The target is a cupin domain-containing protein from Lichenihabitans.

Target sequence: MSVVVSPVPIAVAKTGVPLTLAPIVPEWVVSGAPVARNAILSHSKDWTAFTMEWDCTTGEFDWFYDLDETVHILEGSVILDDGHGPARHLGVGDIVFFPAGSRVRWRVETYVHKLAFFRQPFPKAMSFGLKVTRRLNRMARSAMGRAPASSGKAKGVA

Starting minibinder: QNNPYFFKYGNPDVKEFMKLLLEYITSFDKSEEEREKIAEKIKAAVKKLIAKGYWGAGHFAVYVLKQSGAPFAKELLEFLKAYLEAQ

The two are predicted to dock like this:
């Protein structure tokens, strides 16, 4: 089997990279003096998706999510309360998803260390416009008498 | 501080950029001249956003144009790719 050189290099990272101070918005702090730090591990070329390592010390704060964020707890624990049922206690190995627009109370009793994956929600109007345009362009290609495309991509599949 | 990921939808430059992209990819009923006018505005919007620290704007535009499949987008797509590579 021949190895095909990828047109774009992959980015490999290991957890435990040096973190730098990333102060929590002071107005979001409810109690204590939490010290937060982060580091970006990788990002898409358009920066609409990226990965981050983050940690935080004892404190209580509210977080307001502008982006979709998936969190995987690497060390320590956190108590999360989004107002929909009992507060949730997360520890090592647990995964939580914060949709853009959510508001969550964080309570860190001692320490939490997480891996985070962010995604900018794609604008709804653009998604629709792309869908329409792709359909019209496929119709134009078919009208030129070309057989269904077979360039190794699935056809008629989402 | 620079905002490397970016799109606050209330930002007027971001709003204009998104509007231009959407207008362009749906311009199948416009003349080539009309499309070129929109394309020039897209180029300017990308440069403006990058200068303001929205580093991903050009690649976002490339992604949208590629995903559209629009045959009329070839020249704009090639321009943006070349511009980004020179950055």
């Amino acid at each position: 089997m021949s190895v095909v050189v990828s047109p774009v290099p992959i980015a490999v990272a290991k957890t435990g990279v040096p973190l730098t101070l990333a102060p929590i918005v002071p107005e979001w702090v409810v109690s204590g003096a939490p010290v937060a730090r982060n580091a970006i591990l990788s990002h898409s070329k358009d920066w609409t998706a990226f990965t981050m390592e983050w940690d935080c010390t004892t404190g209580e704060f509210d977080w307001f999510y502008d982006l979709d964020e998936t969190v995987h707890i690497l060390e320590g624990s956190v108590i999360l309360d989004d107002g929909h049922g009992p507060a949730r206690h997360l520890g090592v190995g647990d995964i939580v998803f914060f949709p853009a627009g959510s508001r969550v109370r964080w309570r860190v009793e001692t320490y939490v260390h997480k891996l985070a994956f962010f995604r900018q929600p794609f604008p709804k109007a653009m998604s629709f416009g792309l869908k329409v345009t792709r359909r019209l362009n496929r119709m134009a290609r078919s009208a030129m008498g070309r057989a269904p495309a077979s360039s190794g991509k699935a056809k008629g599949v989402a | 501080q620079n905002n490397p990921y970016f799109f606050k939808y209330g930002n007027p430059d971001v709003k204009e950029f998104m509007k231009l992209l959407l207008e362009y990819i749906t311009s199948f009923d416009k003349s080539e001249e009309e499309r070129e006018k929109i394309a020039e505005k897209i180029k300017a919007a990308v440069k403006k956003l990058i200068a303001k620290g929205y580093w991903g704007a050009g690649h976002f535009a490339v992604y949208v144009l590629k995903q559209s499949g629009a045959p009329f987008a070839k020249e704009l797509l090639e321009f943006l790719k070349a511009y980004l590579e020179a950055q």

All structures here are computed, and every effect on binding is a judgment from a model's prediction of the interface, not a measurement.

Trial 1 makes Phe6His, Phe28Lys and Phe60Ser in the binder. Phe6 and Phe28 sit in loops, against the target's Thr48 and Leu136 respectively, while Phe60 in helix 3 rests on target Thr48 and Phe122. By the model, the variant is far less likely to bind, and it has no reliable placement on the target. Replacing aromatic rings with polar groups probably removes too much hydrophobic surface, though no single mutation can be blamed.

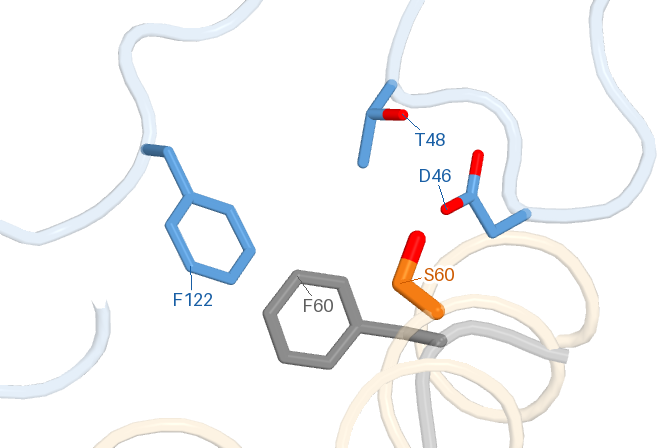
Phe60Ser laid onto the earlier pose near target Asp46, Thr48 and Phe122, with the old side chain gray, the new one orange and target residues blue. The close-ups each come from a single predicted structure, whose polar contacts are dashed; some don't hold up in repeat predictions, and the text doesn't count them.

Trial 2 combines Ile25Val, Gly56Lys and Gln67Asn. Ile25 in helix 1 and Gln67 in helix 3 both lean on the target's Leu130, and Gly56 in helix 3 grazes its Lys45, Asp46 and Trp47. Binding becomes much less likely in the model, which finds no convincing arrangement. The shorter side chains may fall short of Leu130, and the lysine puts a positive charge near Lys45.

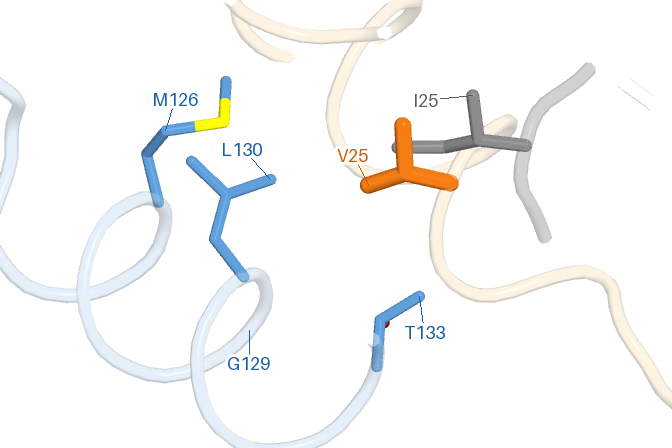
Ile25Val beside target Met126, Gly129, Leu130 and Thr133.

Trial 3 brings Tyr5Phe, Gly56Met, Val64Ile and Pro71Leu. Tyr5, in the N-terminal loop, lies against target Trp47, and Val64 in helix 3 against Met126. Gly56 skims the target's Lys45 loop, and Pro71 in helix 4 just reaches its Asn137. The model rates this design less likely to bind and cannot place it confidently. Extra bulk at 56 or 64 might crowd the interface, but no contacts are available to confirm that.

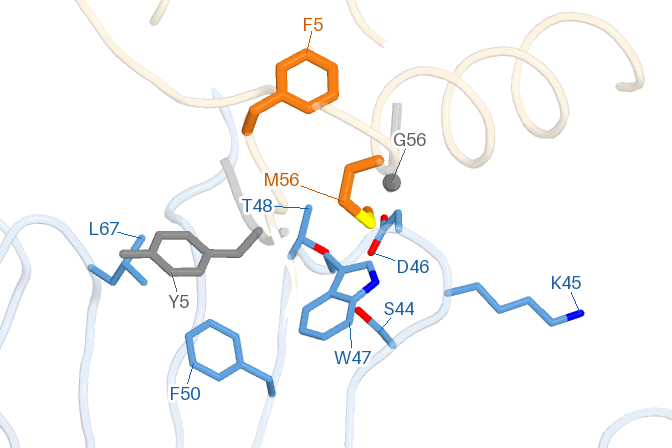
Gly56Met and Tyr5Phe laid onto the earlier pose near target Lys45, Asp46, Trp47 and Phe50.

Trial 4 tests Leu21Phe, Ile25Trp and Ala70Gln. Leu21 and Ile25 of helix 1 meet Met126 and Leu130 on the target's helix, while loop residue Ala70 brushes target Asn137. The predicted chance of binding falls steeply, with no dependable pose. Large rings may not fit where aliphatic side chains let the two helices lie close.

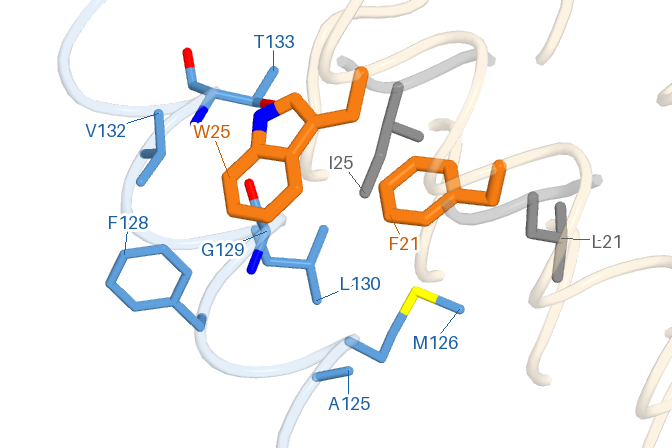
Ile25Trp and Leu21Phe laid onto the earlier pose near target Met126, Gly129, Leu130 and Thr133.

Trial 5 makes Phe6Tyr, Met18Leu and Phe72Trp. Phe6 touches target Thr48, Met18 in helix 1 has only glancing contact with target Pro123 and Met126, and Phe72 in helix 4 has no stable contact. This design is more likely to bind, by the model, and becomes the incumbent. Tyr6 hydrogen bonds to the target's Asp66 and presses against both it and Leu67. Leu18 settles onto Pro123 and Met126, while Trp72 merely grazes Asn137. A hydroxyl paired with a carboxylate and a snugger hydrophobic fit could each contribute.

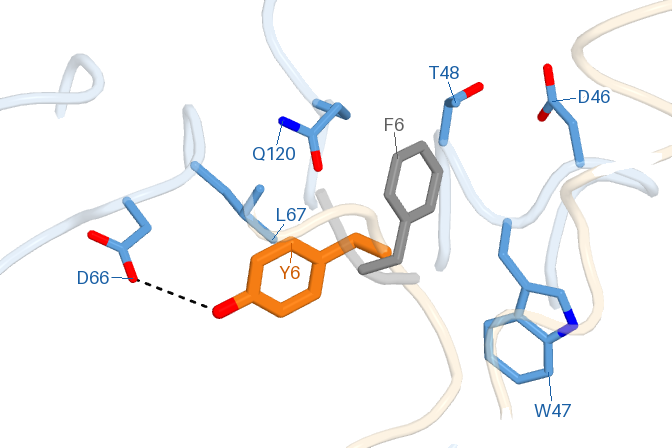
Phe6Tyr with target Thr48, Asp66, Leu67 and Gln120.

Trial 6 adds Leu22Met, Phe28Tyr, Gly56Ala and Val64Thr. On the target, Leu22 of helix 1 covers Ala125 and Met126, Phe28 covers Thr133, Leu136 and Asn137, and Val64 meets Phe122 and Met126. Gly56 still skims the Lys45 loop. The model finds binding far less likely than for the incumbent and offers no trustworthy pose. The new hydroxyls at 28 and 64 may be buried without partners in largely nonpolar surroundings.

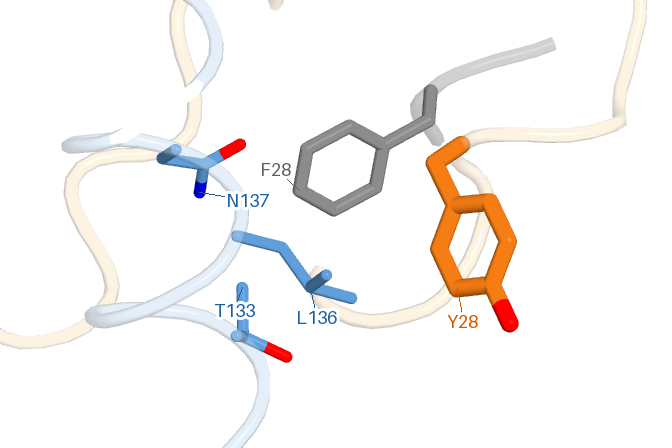
Phe28Tyr beside target Thr133, Leu136 and Asn137.

Trial 7 is Gly56Pro alone, replacing the glycine that lightly touches the target's Lys45, Asp46 and Trp47. That is enough to make the design much less likely to bind, by the model, and no clear pose emerges. Proline adds a ring and restricts the backbone, which this version of the binder apparently cannot accommodate.

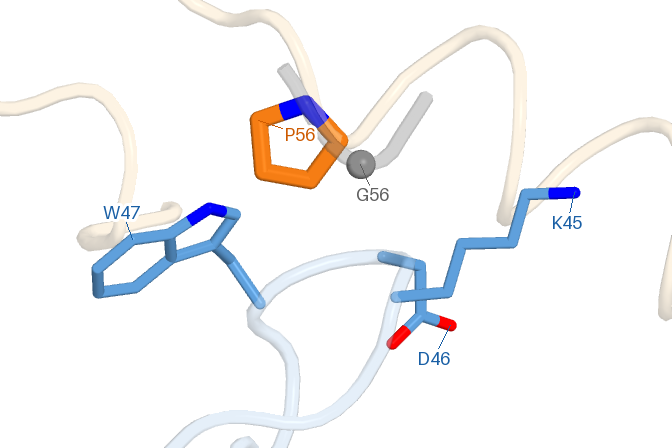
Gly56Pro near target Lys45, Asp46 and Trp47.

Trial 8 makes only Gly10Ser, at a loop position with no lasting target contact. The modelled likelihood of binding is essentially unchanged, and the incumbent stays. Ser10 also stays clear of the target, which probably explains the indifference.

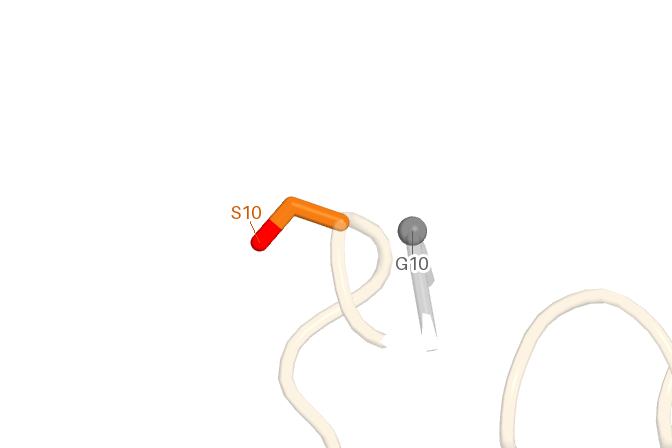
Gly10Ser, with no target residue close enough to draw.

Trial 9 combines Phe7Met, Tyr9Val, Leu21Phe and Phe28Ala. In the N-terminal loop, Phe7 grazes target Gln120, while Tyr9 lies on Gln120 and Pro123 and hydrogen bonds to Gln120 and the Pro121 backbone. Leu21 meets target Met126, and Phe28 covers the patch around Leu136. By the model, the variant is far less likely to bind, and its position is unresolved. Valine cannot make tyrosine's side-chain hydrogen bonds and alanine cannot cover what phenylalanine did, so both ends of the interface may suffer.

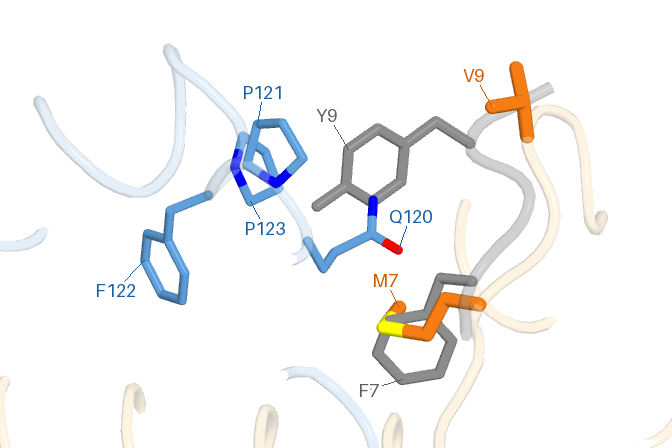
Tyr9Val and Phe7Met laid onto the earlier pose near target Gln120, Pro121, Phe122 and Pro123.

Trial 10 pairs Phe7Leu with Gln67Glu. Phe7 only brushes target Gln120, while Gln67 rests on target Leu130 and hydrogen bonds through its backbone to Arg134. The model judges binding more likely, so both mutations enter the incumbent. Leu7 makes a backbone hydrogen bond to Gln120, perhaps because the smaller side chain lets the loop settle. Glu67 keeps the Leu130 contact but loses the bond to Arg134. Its negative charge may suit this arginine-rich helix, although no salt bridge appears.

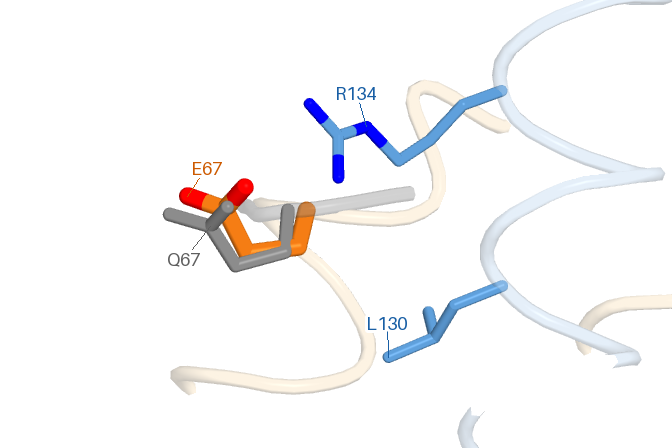
Gln67Glu beside target Leu130 and Arg134.

Trial 11 makes Tyr9Val and Ala70Pro. Tyr9 lies along the target's Gln120, Pro121 and Pro123, hydrogen bonding to the Pro121 backbone, and Ala70 just reaches target Asn137. Predicted binding is far less likely, and the model settles on no pose. This is another poor result with Val9, pointing to the lost ring and hydroxyl, though proline could also distort the loop at 70.

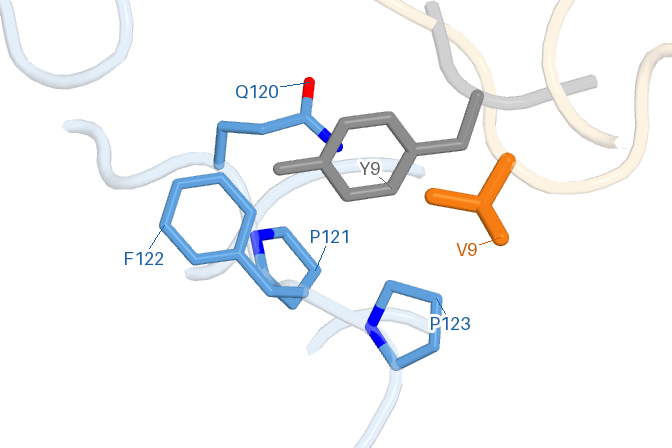
Tyr9Val beside target Gln120, Pro121, Phe122 and Pro123.

Trial 12 applies Tyr6Phe, Leu7Phe, Leu18Met and Phe79Tyr. Tyr6 hydrogen bonds to target Asp66 and also touches Phe50, Leu67 and Gln120. Leu7 has its backbone bond to Gln120, Leu18 sits on target Pro123 and Met126, and Phe79 in helix 4 has no regular contact. The design comes out much less likely to bind, by the model, with no credible placement. Returning 6, 7 and 18 to their starting residues probably undoes the earlier gains, although Tyr79 might also disturb the binder's fold.

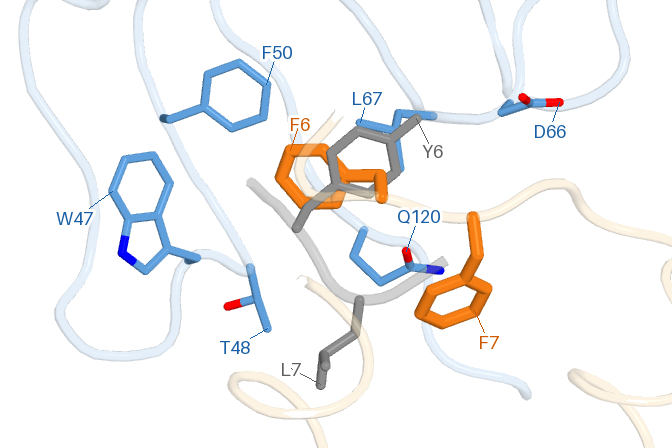
Tyr6Phe and Leu7Phe near target Phe50, Asp66, Leu67 and Gln120.

Trial 13 makes Asn2Pro, Gly10Ser and Lys66Glu, at two loop positions and one in helix 3, none consistently touching the target. The model considers the result less likely to bind. Pro2 now meets the target's Trp63, while Ser10 and Glu66 make no steady contact. Binder Asn3 gains target Phe50 and binder Tyr63 gains target Asp46, but binder Trp55 leaves target Trp47. That loss may matter, yet the contacts give no clear explanation.

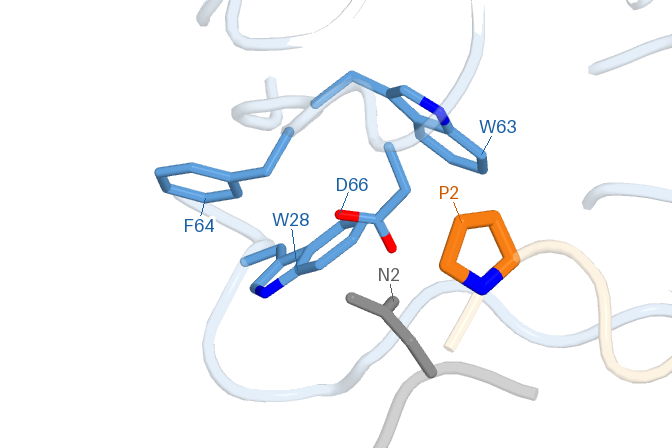
Asn2Pro, with the old binder laid onto the new pose, near target Trp28, Trp63, Phe64 and Asp66.

Trial 14 tests Leu21Ile, His59Tyr and Phe60Asp. Leu21 touches target Met126. In helix 3, His59 lies against the target's Lys45 and Asp46, and Phe60 against its Thr48, Phe122 and Pro123. Modelled binding becomes far less likely, and no pose is convincing. Asp60 is the main suspect, since it would put a charge in a hydrophobic site close to the like-charged Asp46.

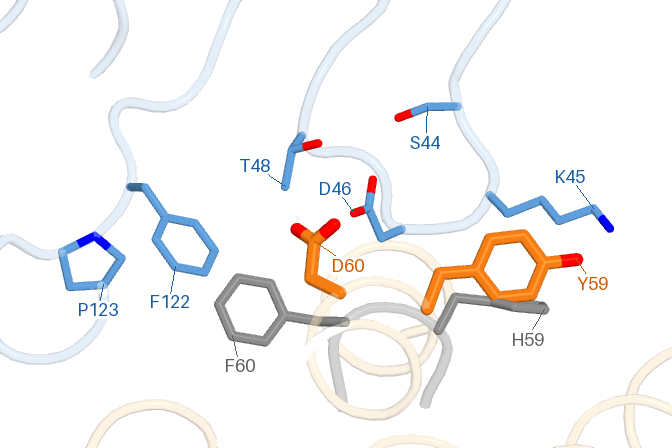
Phe60Asp and His59Tyr laid onto the earlier pose near target Lys45, Asp46, Thr48, Phe122 and Pro123.

Trial 15 combines Tyr6Phe, Leu7Phe, Tyr9Pro and Leu18Met. The old residues supply hydrogen bonds to the target's Asp66, Gln120 and Pro121, plus packing on its Pro123 and Met126. By the model, this variant is less likely to bind. The binder shifts, leaving Phe6 barely on Gln120, Met18 barely on Met126 and Pro9 without a stable contact. Phe7 lies on Gln120 and Pro123, and binder Pro4 reaches target Phe50, but binder His59 lets go of Lys45 and Asp46. The new packing seems not to make up for the lost hydrogen bonds.

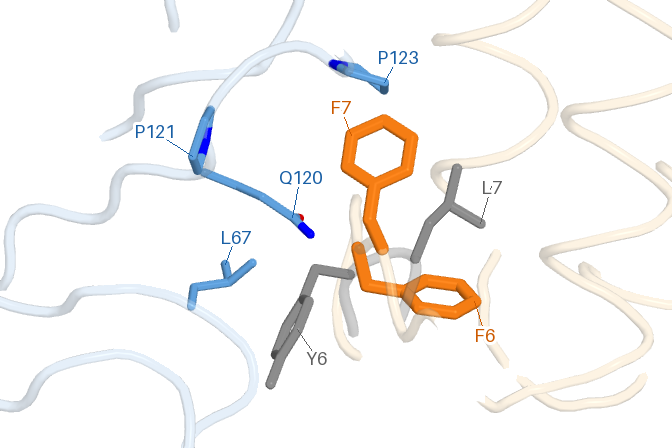
Tyr6Phe and Leu7Phe, with the old binder laid onto the new pose, near target Leu67, Gln120, Pro121 and Pro123.

Trial 16 makes Asn3Pro, Pro4Asn, Gly56Pro and Lys66Glu. Of the old residues, only Gly56 touches the target with any regularity, and only lightly, at Lys45, Asp46 and Trp47. The model finds this design more likely to bind, and it takes over as incumbent. Pro56 lies on target Trp47, and Glu66 forms a salt bridge with target Lys45. Pro3 and Asn4 make no steady contact, but neighboring Tyr5 gains target Phe50 and Met52. Binder His59 moves from Lys45 and Asp46 to Trp47, and Phe60 leaves target Thr48.

Gly56Pro fared badly alone on an earlier incumbent, and Lys66Glu was part of a losing set, so context evidently matters. Moving the N-terminal proline may reshape that loop and let Pro56 fit against the tryptophan ring.

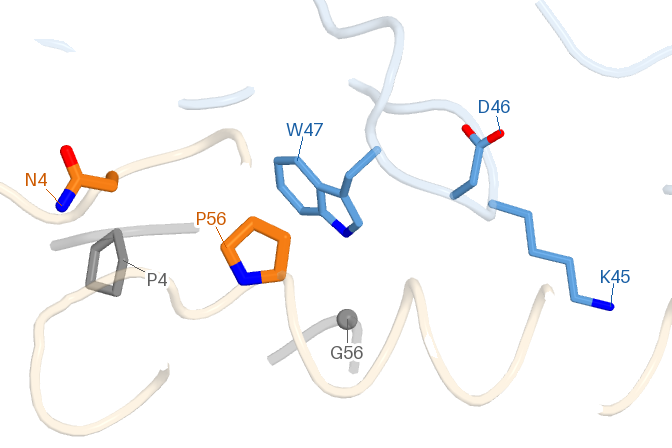
Gly56Pro and Pro4Asn, with target Lys45, Asp46 and Trp47.

Trial 17 brings Leu7Ile, Tyr9Arg and Phe60Met. Leu7 and Tyr9 grip the target from Gln120 to Pro123, and Phe60 touches its Asp46, Phe122 and Pro123. The chance of binding drops sharply in the model. The binder moves, and neither Ile7 nor Arg9 holds a contact. Met60 meets target Trp47, Gln120 and Phe122, and binder Asn11 and Tyr54 pick up target Asp66 and Leu67, respectively. Tyr5, however, loses target Ile40, Trp47 and Phe50, suggesting that the N-terminal loop has come unanchored.

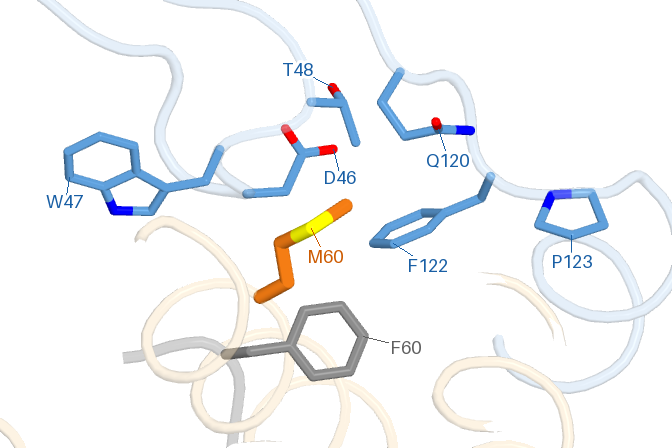
Phe60Met among target Asp46, Trp47, Gln120, Phe122 and Pro123.

Trial 18 is Trp55Val alone, at a loop position just before helix 3 that rests on target Trp47. The design is more likely to bind, by the model, and replaces the incumbent. Val55 keeps the Trp47 contact, while the salt bridge from binder Glu66 to target Lys45 disappears and so seems dispensable. A compact side chain may fit more easily beside Pro56 and His59, although the contacts alone do not explain the gain.

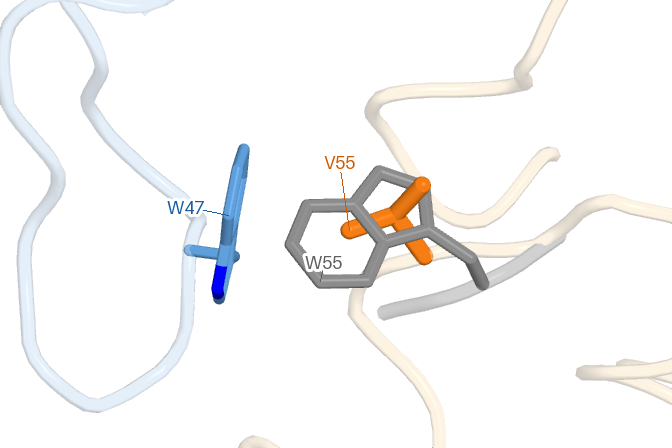
Trp55Val beside target Trp47.

That design is the best overall, with a confidently modelled interface and a far higher predicted likelihood of binding than the start. It carries Asn3Pro, Pro4Asn, Phe6Tyr, Phe7Leu, Met18Leu, Trp55Val, Gly56Pro, Lys66Glu, Gln67Glu and Phe72Trp.

Final sequence: QNPNYYLKYGNPDVKEFLKLLLEYITSFDKSEEEREKIAEKIKAAVKKLIAKGYVPAGHFAVYVLEESGAPWAKELLEFLKAYLEAQ

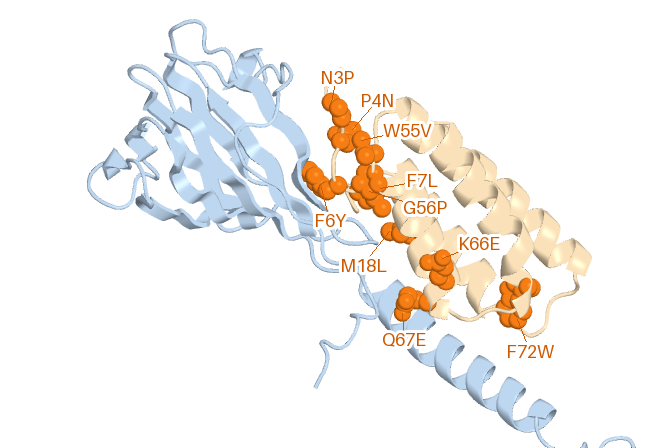
The whole final complex, with the target pale blue, the binder pale orange and side chains that differ from the start as orange spheres.

For this target, the predictions favor an N-terminal loop combining rings with hydrogen bonds. Binder Tyr5 covers the target's Ile40, Trp47, Phe50 and Met52, Tyr6 bonds to its Asp66, the Leu7 backbone to its Gln120, and Tyr9 to its Pro121 backbone. They also favor hydrophobic cover along the target's helix and the loop before it: aliphatic Leu18, Leu21, Leu22 and Val64 around Met126, Ile25 on Leu130, Phe60 and Tyr63 on Phe122, and Phe28 on Leu136. Binder Glu67 also rests on Leu130, and the backbone at 68 and 69 bonds to target Asn137. At target Trp47, they prefer a compact Val55 alongside Pro56 and His59, though that proline is favored only with its accompanying mutations.

The predictions discourage polar or charged residues at binder positions 28, 60 and 64, large rings at 21 and 25, and loss of the tyrosines at 6 and 9. Those warnings come from mutations made in groups, so each is less certain than the overall pattern.